Mutating a minibinder against a bacterial oxidoreductase

The target is a bacterial SDR family NAD(P)-dependent oxidoreductase.

Target sequence: HGVLNCSRHALAQMVEAGRGGRIVTVISDAGRVGEIHGLEAYSAAKAGAAGVTRSLARLGGRHGVTANCVALGGTRTPATAELLDDPETARKVFASYMLRRPGEPTDGAGLVVVLASRAGAWVTGQTIPVNGGYSVAL

Starting binder sequence: MDPGFQIFADDDYIVIKPIPRINPSGKPVTLSDIFESNDVLKESLEELIELFKNEYEFYKEENGTWYFKRKQ

Predicted starting complex, target first:
């Protein structure tokens, strides 16, 4: 919808400039304390971002422009730090995470830099969860 | 769609925009609005900027969009 249309305008500007480029969409759930989205909630709530990303990758590919999405999950923040520092609370919250710990802001930033750089130039059309291996039975 | 931001990058420029949304006051969401409402995105964006600040410098904000250009 509107997100795709605005993103297409930005892509058109990149194409007109003729320098190629890289588009990275970064999303995260706006969470109340302790709210962690499951894999099925990820699929339902983030399908729009994946669709926009694939569309931009198709449109931009012939012009040297890649498009990817990074989906952040379970990241420790100042607002939730005291709650998640309780070992019993953390254990329950992250039981479904393969890494068994909250993420940190730096956990996704390096991937975003790679995807926004020439080092990531063969990766396009991808939506990549950065979520400590979050897994729930579907 | 979840809240977030987009990065548009090439060798010369980095442009960071909020994913388009309208806030309760009827105005478009800005990156500053994201900073105030989403701790994960705030800290992630701050760390991202730390990673490229040696090569790109901020030079303007316009309509909630942040613009960086390659140093020299």
């Amino acid at each position: 919808h509107g997100v795709l249309n605005c993103s297409r305008h930005a892509l058109a500007q990149m194409v007109e400039a003729g320098r190629g480029g890289r588009i990275v969409t970064v999303i995260s759930d706006a969470g109340r304390v302790g709210e962690i989205h499951g894999l099925e909630a990820y699929s339902a709530a983030k399908a729009g971002a994946a669709g926009v990303t694939r569309s931009l990758a198709r449109l931009g590919g012939r012009h040297g422009v890649t498009a990817n999405c990074v989906a952040l999950g379970g990241t420790r923040t100042p607002a939730t730090a005291e709650l998640l520092d309780d070992p019993e609370t953390a254990r329950k919250v992250f039981a479904s995470y393969m890494l068994r710990r909250p993420g940190e802001p730096t956990d996704g930033a390096g991937l975003v830099v790679v995807l926004a750089s020439r080092a990531g130039a063969w990766v396009t059309g991808q939506t990549i969860p950065v979520n400590g291996g979050y897994s729930v039975a579907l | 769609m979840d809240p977030g931001f987009q990065i548009f990058a090439d060798d010369d420029y980095i442009v960071i925009k909020p994913i388009p949304r309208i806030n309760p006051s009827g105005k478009p969401v800005t990156l500053s609005d994201i900073f105030e409402s989403n701790d994960v995105l705030k800290e992630s964006l701050e760390e991202l900027i730390e990673l490229f600040k040696n090569e790109y410098e901020f030079y303007k904000e316009e309509n909630g969009t942040w613009y960086f250009k390659r140093k020299q």

Every structure and outcome described here is a computed prediction, and none has been tested in the laboratory.

The first design puts tyrosine in place of Ser37, in the binder's first helix, and ranks higher than the start. Serine has no consistent contact with the target, and tyrosine only grazes the target's Gly31 and Arg32. Nearby, the binder's Asn38 gains a hydrogen bond to the backbone of target Ser28, and the binder's Val40 settles against target Ala30, although a couple of packing contacts elsewhere disappear. The benefit may therefore be indirect, coming from how the neighbors sit. This design becomes the current lead.

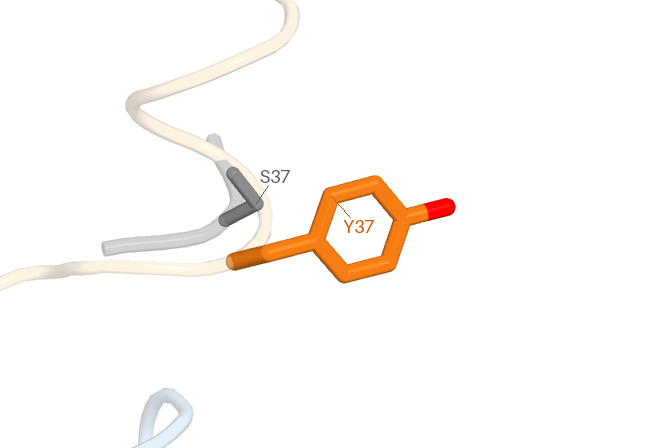
Tyrosine in place of binder Ser37, with the old side chain gray and the new one orange; target residues, blue in the close-ups, are too distant to appear here. Each close-up shows one of several predicted models, with close polar atoms joined by dashes; some don't hold up in repeat predictions, and the text doesn't count them.

With asparagine in place of both Asp10 and Glu47, the next design ranks lower than the current lead. Asp10, on the binder's first strand, packs against the target's Arg19 and forms a salt bridge with it, whereas the uncharged asparagine only brushes that loop. In the binder's second helix, the shorter side chain at position 47 still reaches target Thr106 but loses Pro105. The missing charge pair is a plausible cause, though the two mutations cannot be separated. Neither is kept.

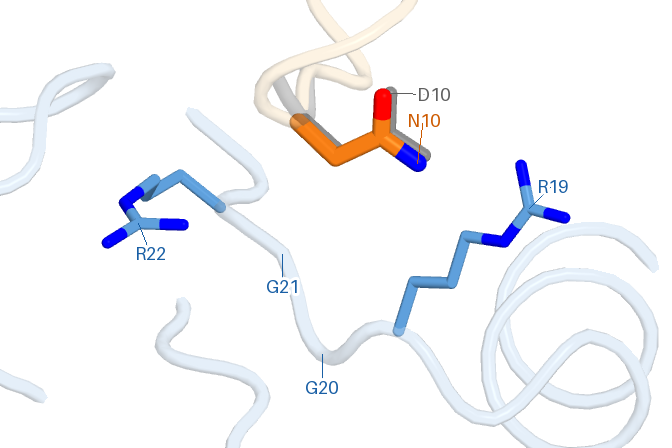
Asparagine in place of binder Asp10, with the target's Arg19, Gly20, Gly21 and Arg22.

Tryptophan in place of Tyr13, together with glutamate in place of Tyr37, leaves the ranking about the same. On the binder's second strand, Tyr13 rests against the target's Arg19, which the larger tryptophan hardly reaches. Glu37 makes a backbone hydrogen bond with target Val33, an interaction that does not use its side chain. Either position 37 does not specifically need an aromatic ring, or the two effects offset each other. The current lead keeps both tyrosines.

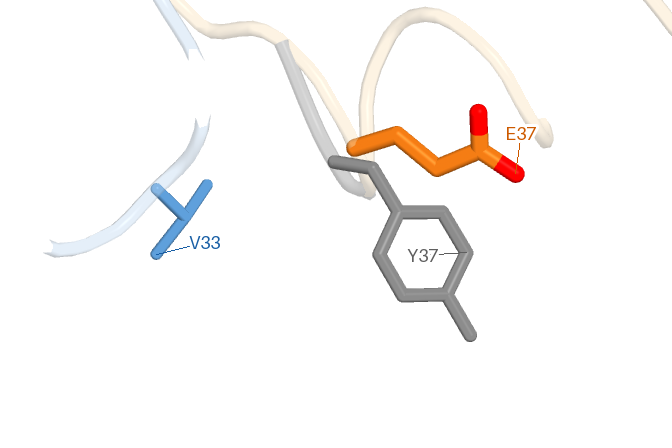
Glutamate in place of binder Tyr37, with the target's Val33.

A design with valine in place of both Ile19 and Ser44 ranks higher. Ser44, in the binder's second helix, has only glancing contact with the target's Leu72 and Pro105, while valine packs against both and against Gly108 and Ala109. Replacing a small polar group with a branched hydrocarbon probably suits this nonpolar patch. On the binder's second strand, Val19 packs against target Val3, which isoleucine only skims. The binder's Glu47 and Leu48 also gain packing, while its Asp2 and Pro3 lose contacts around target Ser28. Neither valine can be credited alone, and both join Tyr37 in the current lead.

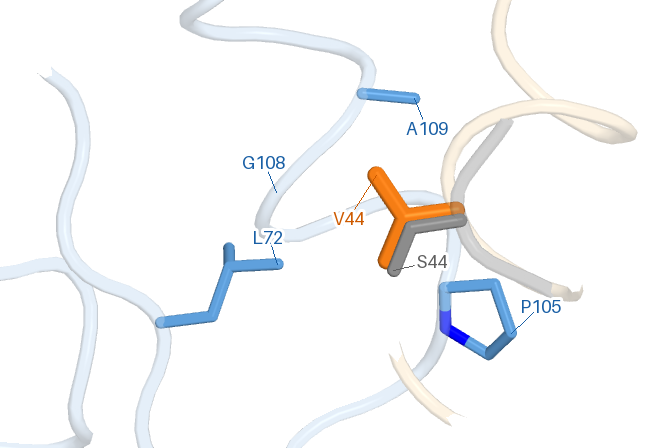
Valine in place of binder Ser44, with the target's Leu72, Pro105, Gly108 and Ala109.

Next come asparagine in place of Asp2 and arginine in place of Glu47, and the ranking barely moves. Asp2, in the binder's opening loop, touches the target only lightly; asparagine hydrogen bonds to the backbone of target Ser28 and packs against Ala45. Arg47 lies against the same target residues as glutamate does: Pro105, Thr106 and Ala109. Since the charge is reversed, side-chain length may matter more here than sign. The mutations are not carried forward.

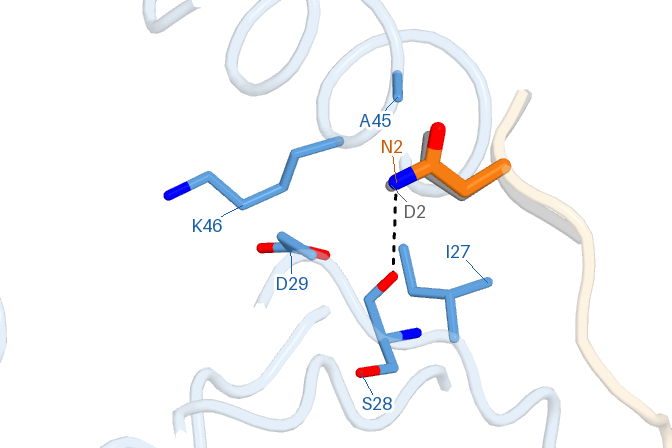
Asparagine in place of binder Asp2, with the target's Ile27, Ser28, Asp29, Ala45 and Lys46.

Isoleucine in place of Gly4 and glutamate in place of Ala9, both on the binder's first strand, give a design that ranks far lower. Locally, each looks helpful: Ile4 packs against target Ile27, and Glu9 adds a salt bridge to target Arg22 while keeping its backbone hydrogen bond there. However, the binder's Asp11 loses its salt bridge to target Arg118, and the binder's Met1 and Tyr13 lose their packing. Larger side chains may disturb how this strand lies along the target's strand, though either mutation could be responsible. Both are dropped.

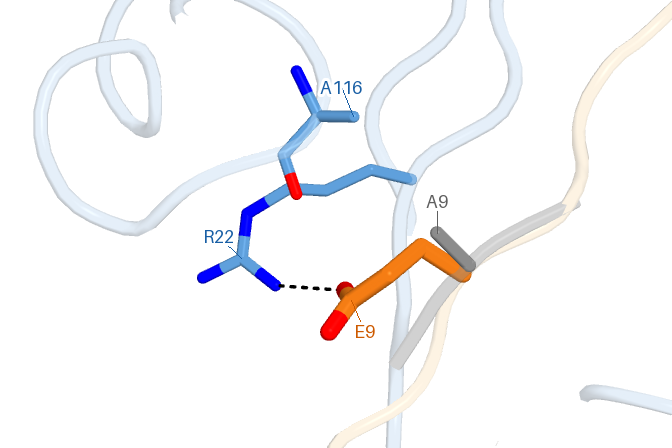
Glutamate in place of binder Ala9, with the target's Arg22 and Ala116.

Methionine in place of Asp39 ranks about level with the current lead. Asp39, early in the binder's second helix, hydrogen bonds to the target's Thr77 and packs against it. Methionine gives up that bond, extends its packing to target Pro78 and Ala79, and makes a backbone hydrogen bond with Gly31. Trading a polar interaction for more nonpolar contact seems to come out even, and Asp39 stays.

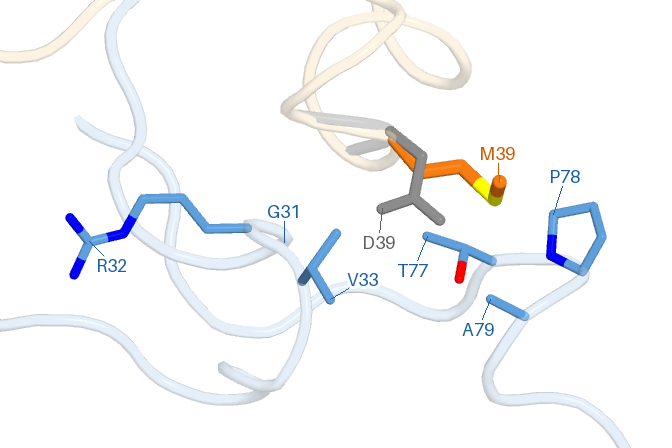
Methionine in place of binder Asp39, with the target's Gly31 to Val33 and Thr77 to Ala79.

Glutamine in place of both Asp11 and Asp39 makes no real difference to the ranking. In the loop after the binder's first strand, Gln11 loses the salt bridge to target Arg118 and only grazes Arg19. Gln39 keeps the hydrogen bond to target Thr77 and adds bonds to the backbone at Gly31 and Ala79. These gains may balance the loss, or the Arg118 pairing may contribute little. The current lead is unchanged.

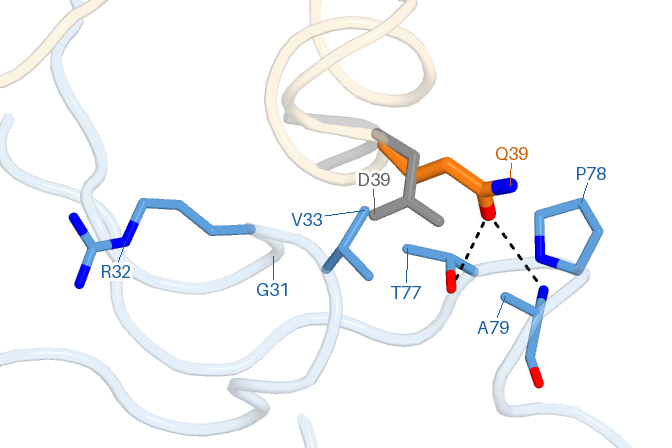
Glutamine in place of binder Asp39, with the target's Gly31 to Val33 and Thr77 to Ala79.

With leucine in place of Asp12, the design ranks far lower and is set aside. This binder loop residue still packs against the target's Arg19 but can no longer form a salt bridge with it. Farther away, the binder's Leu48 and Leu51 both lose target Val113, and target Ala109 is now met by Leu48 instead of Leu51. That pattern suggests a shift of the second helix, so the drop cannot simply be assigned to the lost charge.

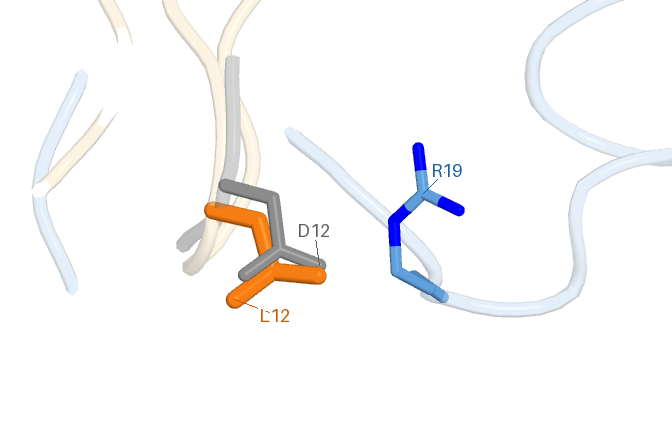
Leucine in place of binder Asp12, with the target's Arg19.

Tyrosine in place of Asp2 yields about the same ranking. The ring packs against target Ala45, which aspartate only brushes, while the binder's Val40 loses contact with target Leu72. Like asparagine before it, tyrosine finds a contact at this end of the binder without a net benefit, and it is not kept.

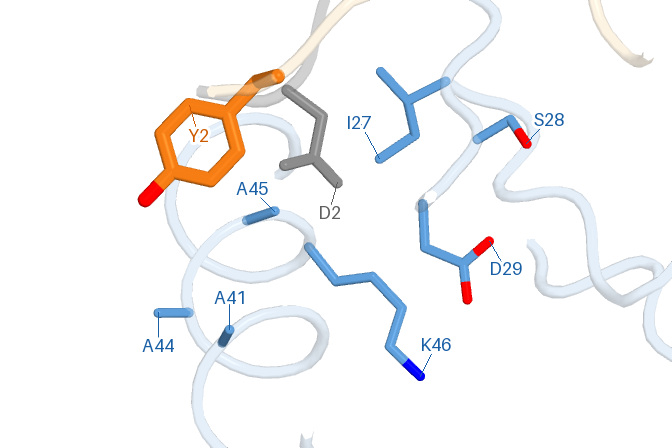
Tyrosine in place of binder Asp2, with target residues including Ile27, Ser28, Asp29, Ala45 and Lys46.

Another design has aspartate in place of Asn38 and glutamine in place of Asp39, and its ranking is essentially unchanged. Asn38, in the loop leading into the binder's second helix, hydrogen bonds to the backbone of target Ser28 and packs against Gly31. Aspartate still bonds to Ser28 but loses that packing. Gln39 this time only packs against target Thr77, so its earlier hydrogen bonds appear to depend on context. Neither mutation is adopted.

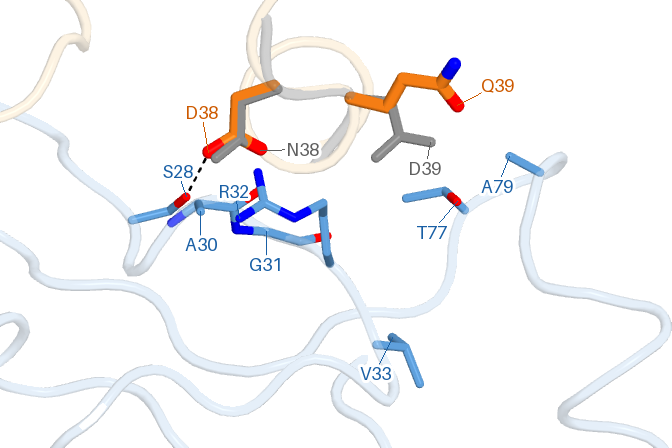
Aspartate in place of binder Asn38 and glutamine in place of Asp39, with target residues including Ser28, Gly31 and Thr77.

Valine in place of Asp12 ranks about the same as the current lead, which keeps its aspartate. Like leucine, valine packs against the target's Arg19 without a salt bridge, but here the second helix retains its contacts. The charge at position 12 therefore looks dispensable. Leucine's size or shape may be the difficulty, though the local contacts do not explain the difference.

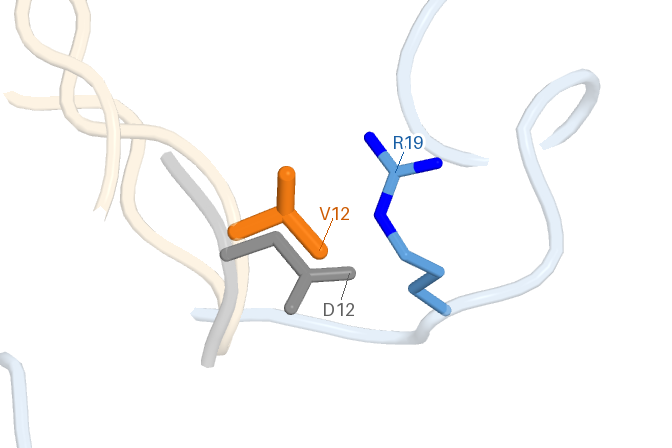
Valine in place of binder Asp12, with the target's Arg19.

Putting isoleucine in place of Val40 neither raises nor lowers the ranking appreciably. In the binder's second helix, both side chains pack against the target's Leu72 and Thr75, with isoleucine meeting Gly74 instead of Gly31. The site seems to accept either branched nonpolar residue, and valine remains.

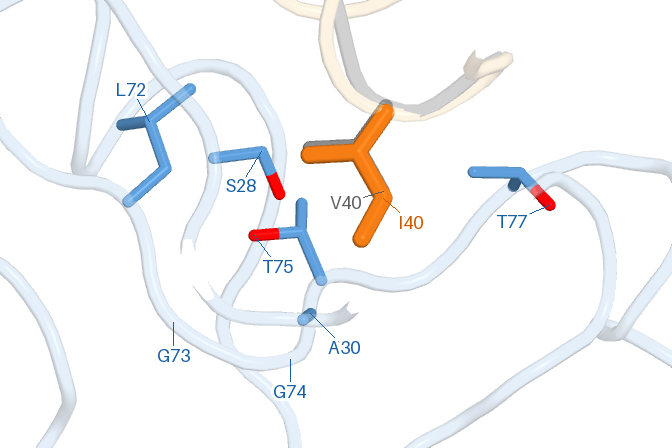
Isoleucine in place of binder Val40, with target residues including Leu72, Gly74 and Thr75.

For phenylalanine in place of Leu48, the ranking holds about steady. The ring preserves this helix position's packing against the target's Val112 and Val113 and also reaches Ala116, while the binder's Val44 loses target Pro105. There appears to be room for a larger hydrophobic group but no net reward, so Leu48 stays.

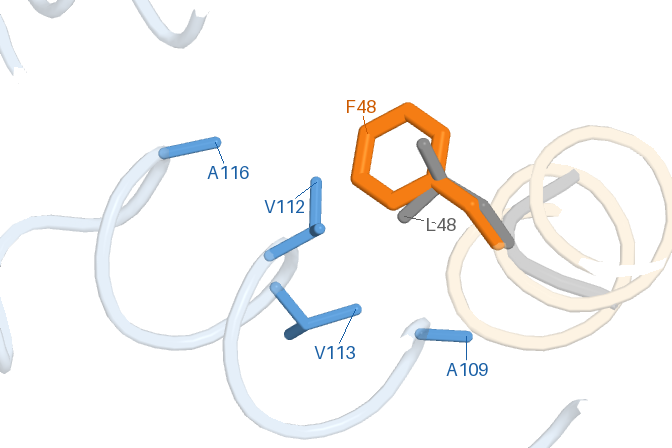
Phenylalanine in place of binder Leu48, with the target's Ala109, Val112, Val113 and Ala116.

Isoleucine in place of Phe5, combined with tyrosine in place of Phe8, ranks lower. Both first-strand positions keep their partners: Ile5 retains the backbone hydrogen bond and packing with target Val26, and Tyr8 lies against target Ala10, Met14 and Ile23. Elsewhere, the binder's Val40 loses target Leu72 and its Leu48 loses target Val113. Isoleucine may fill its space less well, or tyrosine's hydroxyl may be unwelcome in a nonpolar patch, but the contacts do not settle this. Both phenylalanines are retained.

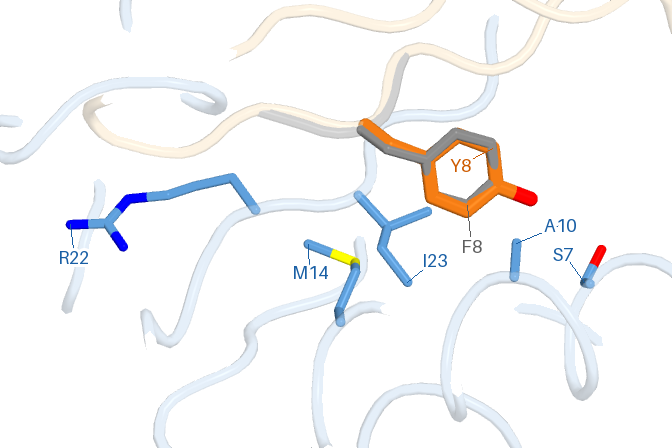
Tyrosine in place of binder Phe8, with the target's Ser7, Ala10, Met14, Arg22 and Ile23.

Methionine in place of Glu36 leaves the ranking much as it is. Neither side chain, in the binder's first helix, makes consistent contact with the target, which probably explains the indifference. The mutation is not kept.

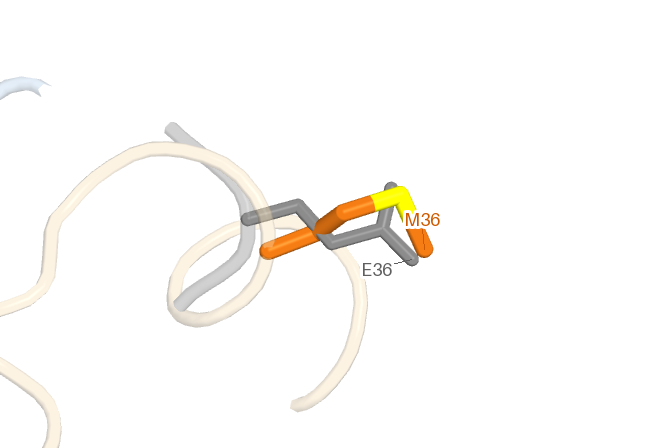
Methionine in place of binder Glu36, with no target residue near enough to be drawn.

The best design overall is thus the current lead, carrying valine in place of Ile19, tyrosine in place of Ser37 and valine in place of Ser44. It ranks far higher than the start, and its interface is predicted with confidence.

Final binder sequence: MDPGFQIFADDDYIVIKPVPRINPSGKPVTLSDIFEYNDVLKEVLEELIELFKNEYEFYKEENGTWYFKRKQ

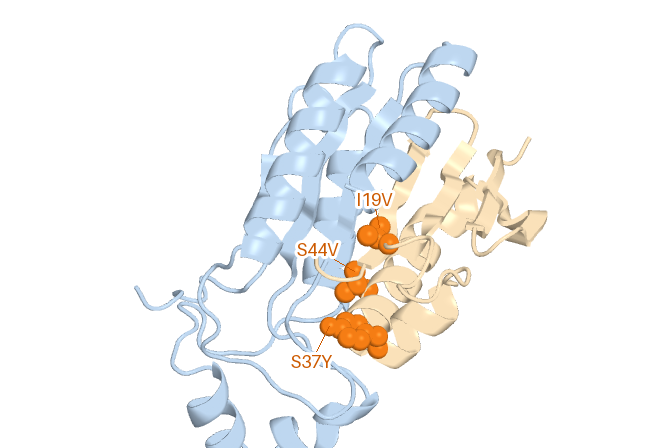
The final complex, with the target pale blue, the binder pale orange and the side chains that differ from the start shown as orange spheres.

For this target, the predictions favor a binder strand paired with a target strand, flanked by a hydrophobic helix face. On the strand, binder Phe5, Ile7 and Ala9 make backbone hydrogen bonds with target Val26, Val24 and Arg22, and binder Gln6 hydrogen bonds to target Ser7 and Thr25. Phenylalanine at positions 5 and 8 and small residues at 4 and 9 are the safer choices, although each pair was only changed together. Aspartate at position 10, facing target Arg19, looks worth preserving, while the charges at 11 and 12 appear less essential.

On the helix, the predictions favor nonpolar side chains at binder positions 40, 44, 48 and 51, covering the target's Leu72 and its helix from Pro105 to Val113. Valine suits 44, in company with Val19, and a long side chain of either charge is accepted at 47. Tyrosine is favored over serine at 37, while positions 2, 36 and 39 tolerate change without gain. The mutations to avoid are leucine at 12 and the lower-ranking pairs at 4 and 9, 5 and 8, and 10 and 47. An added contact is not enough to improve predicted binding, particularly when contacts elsewhere are lost.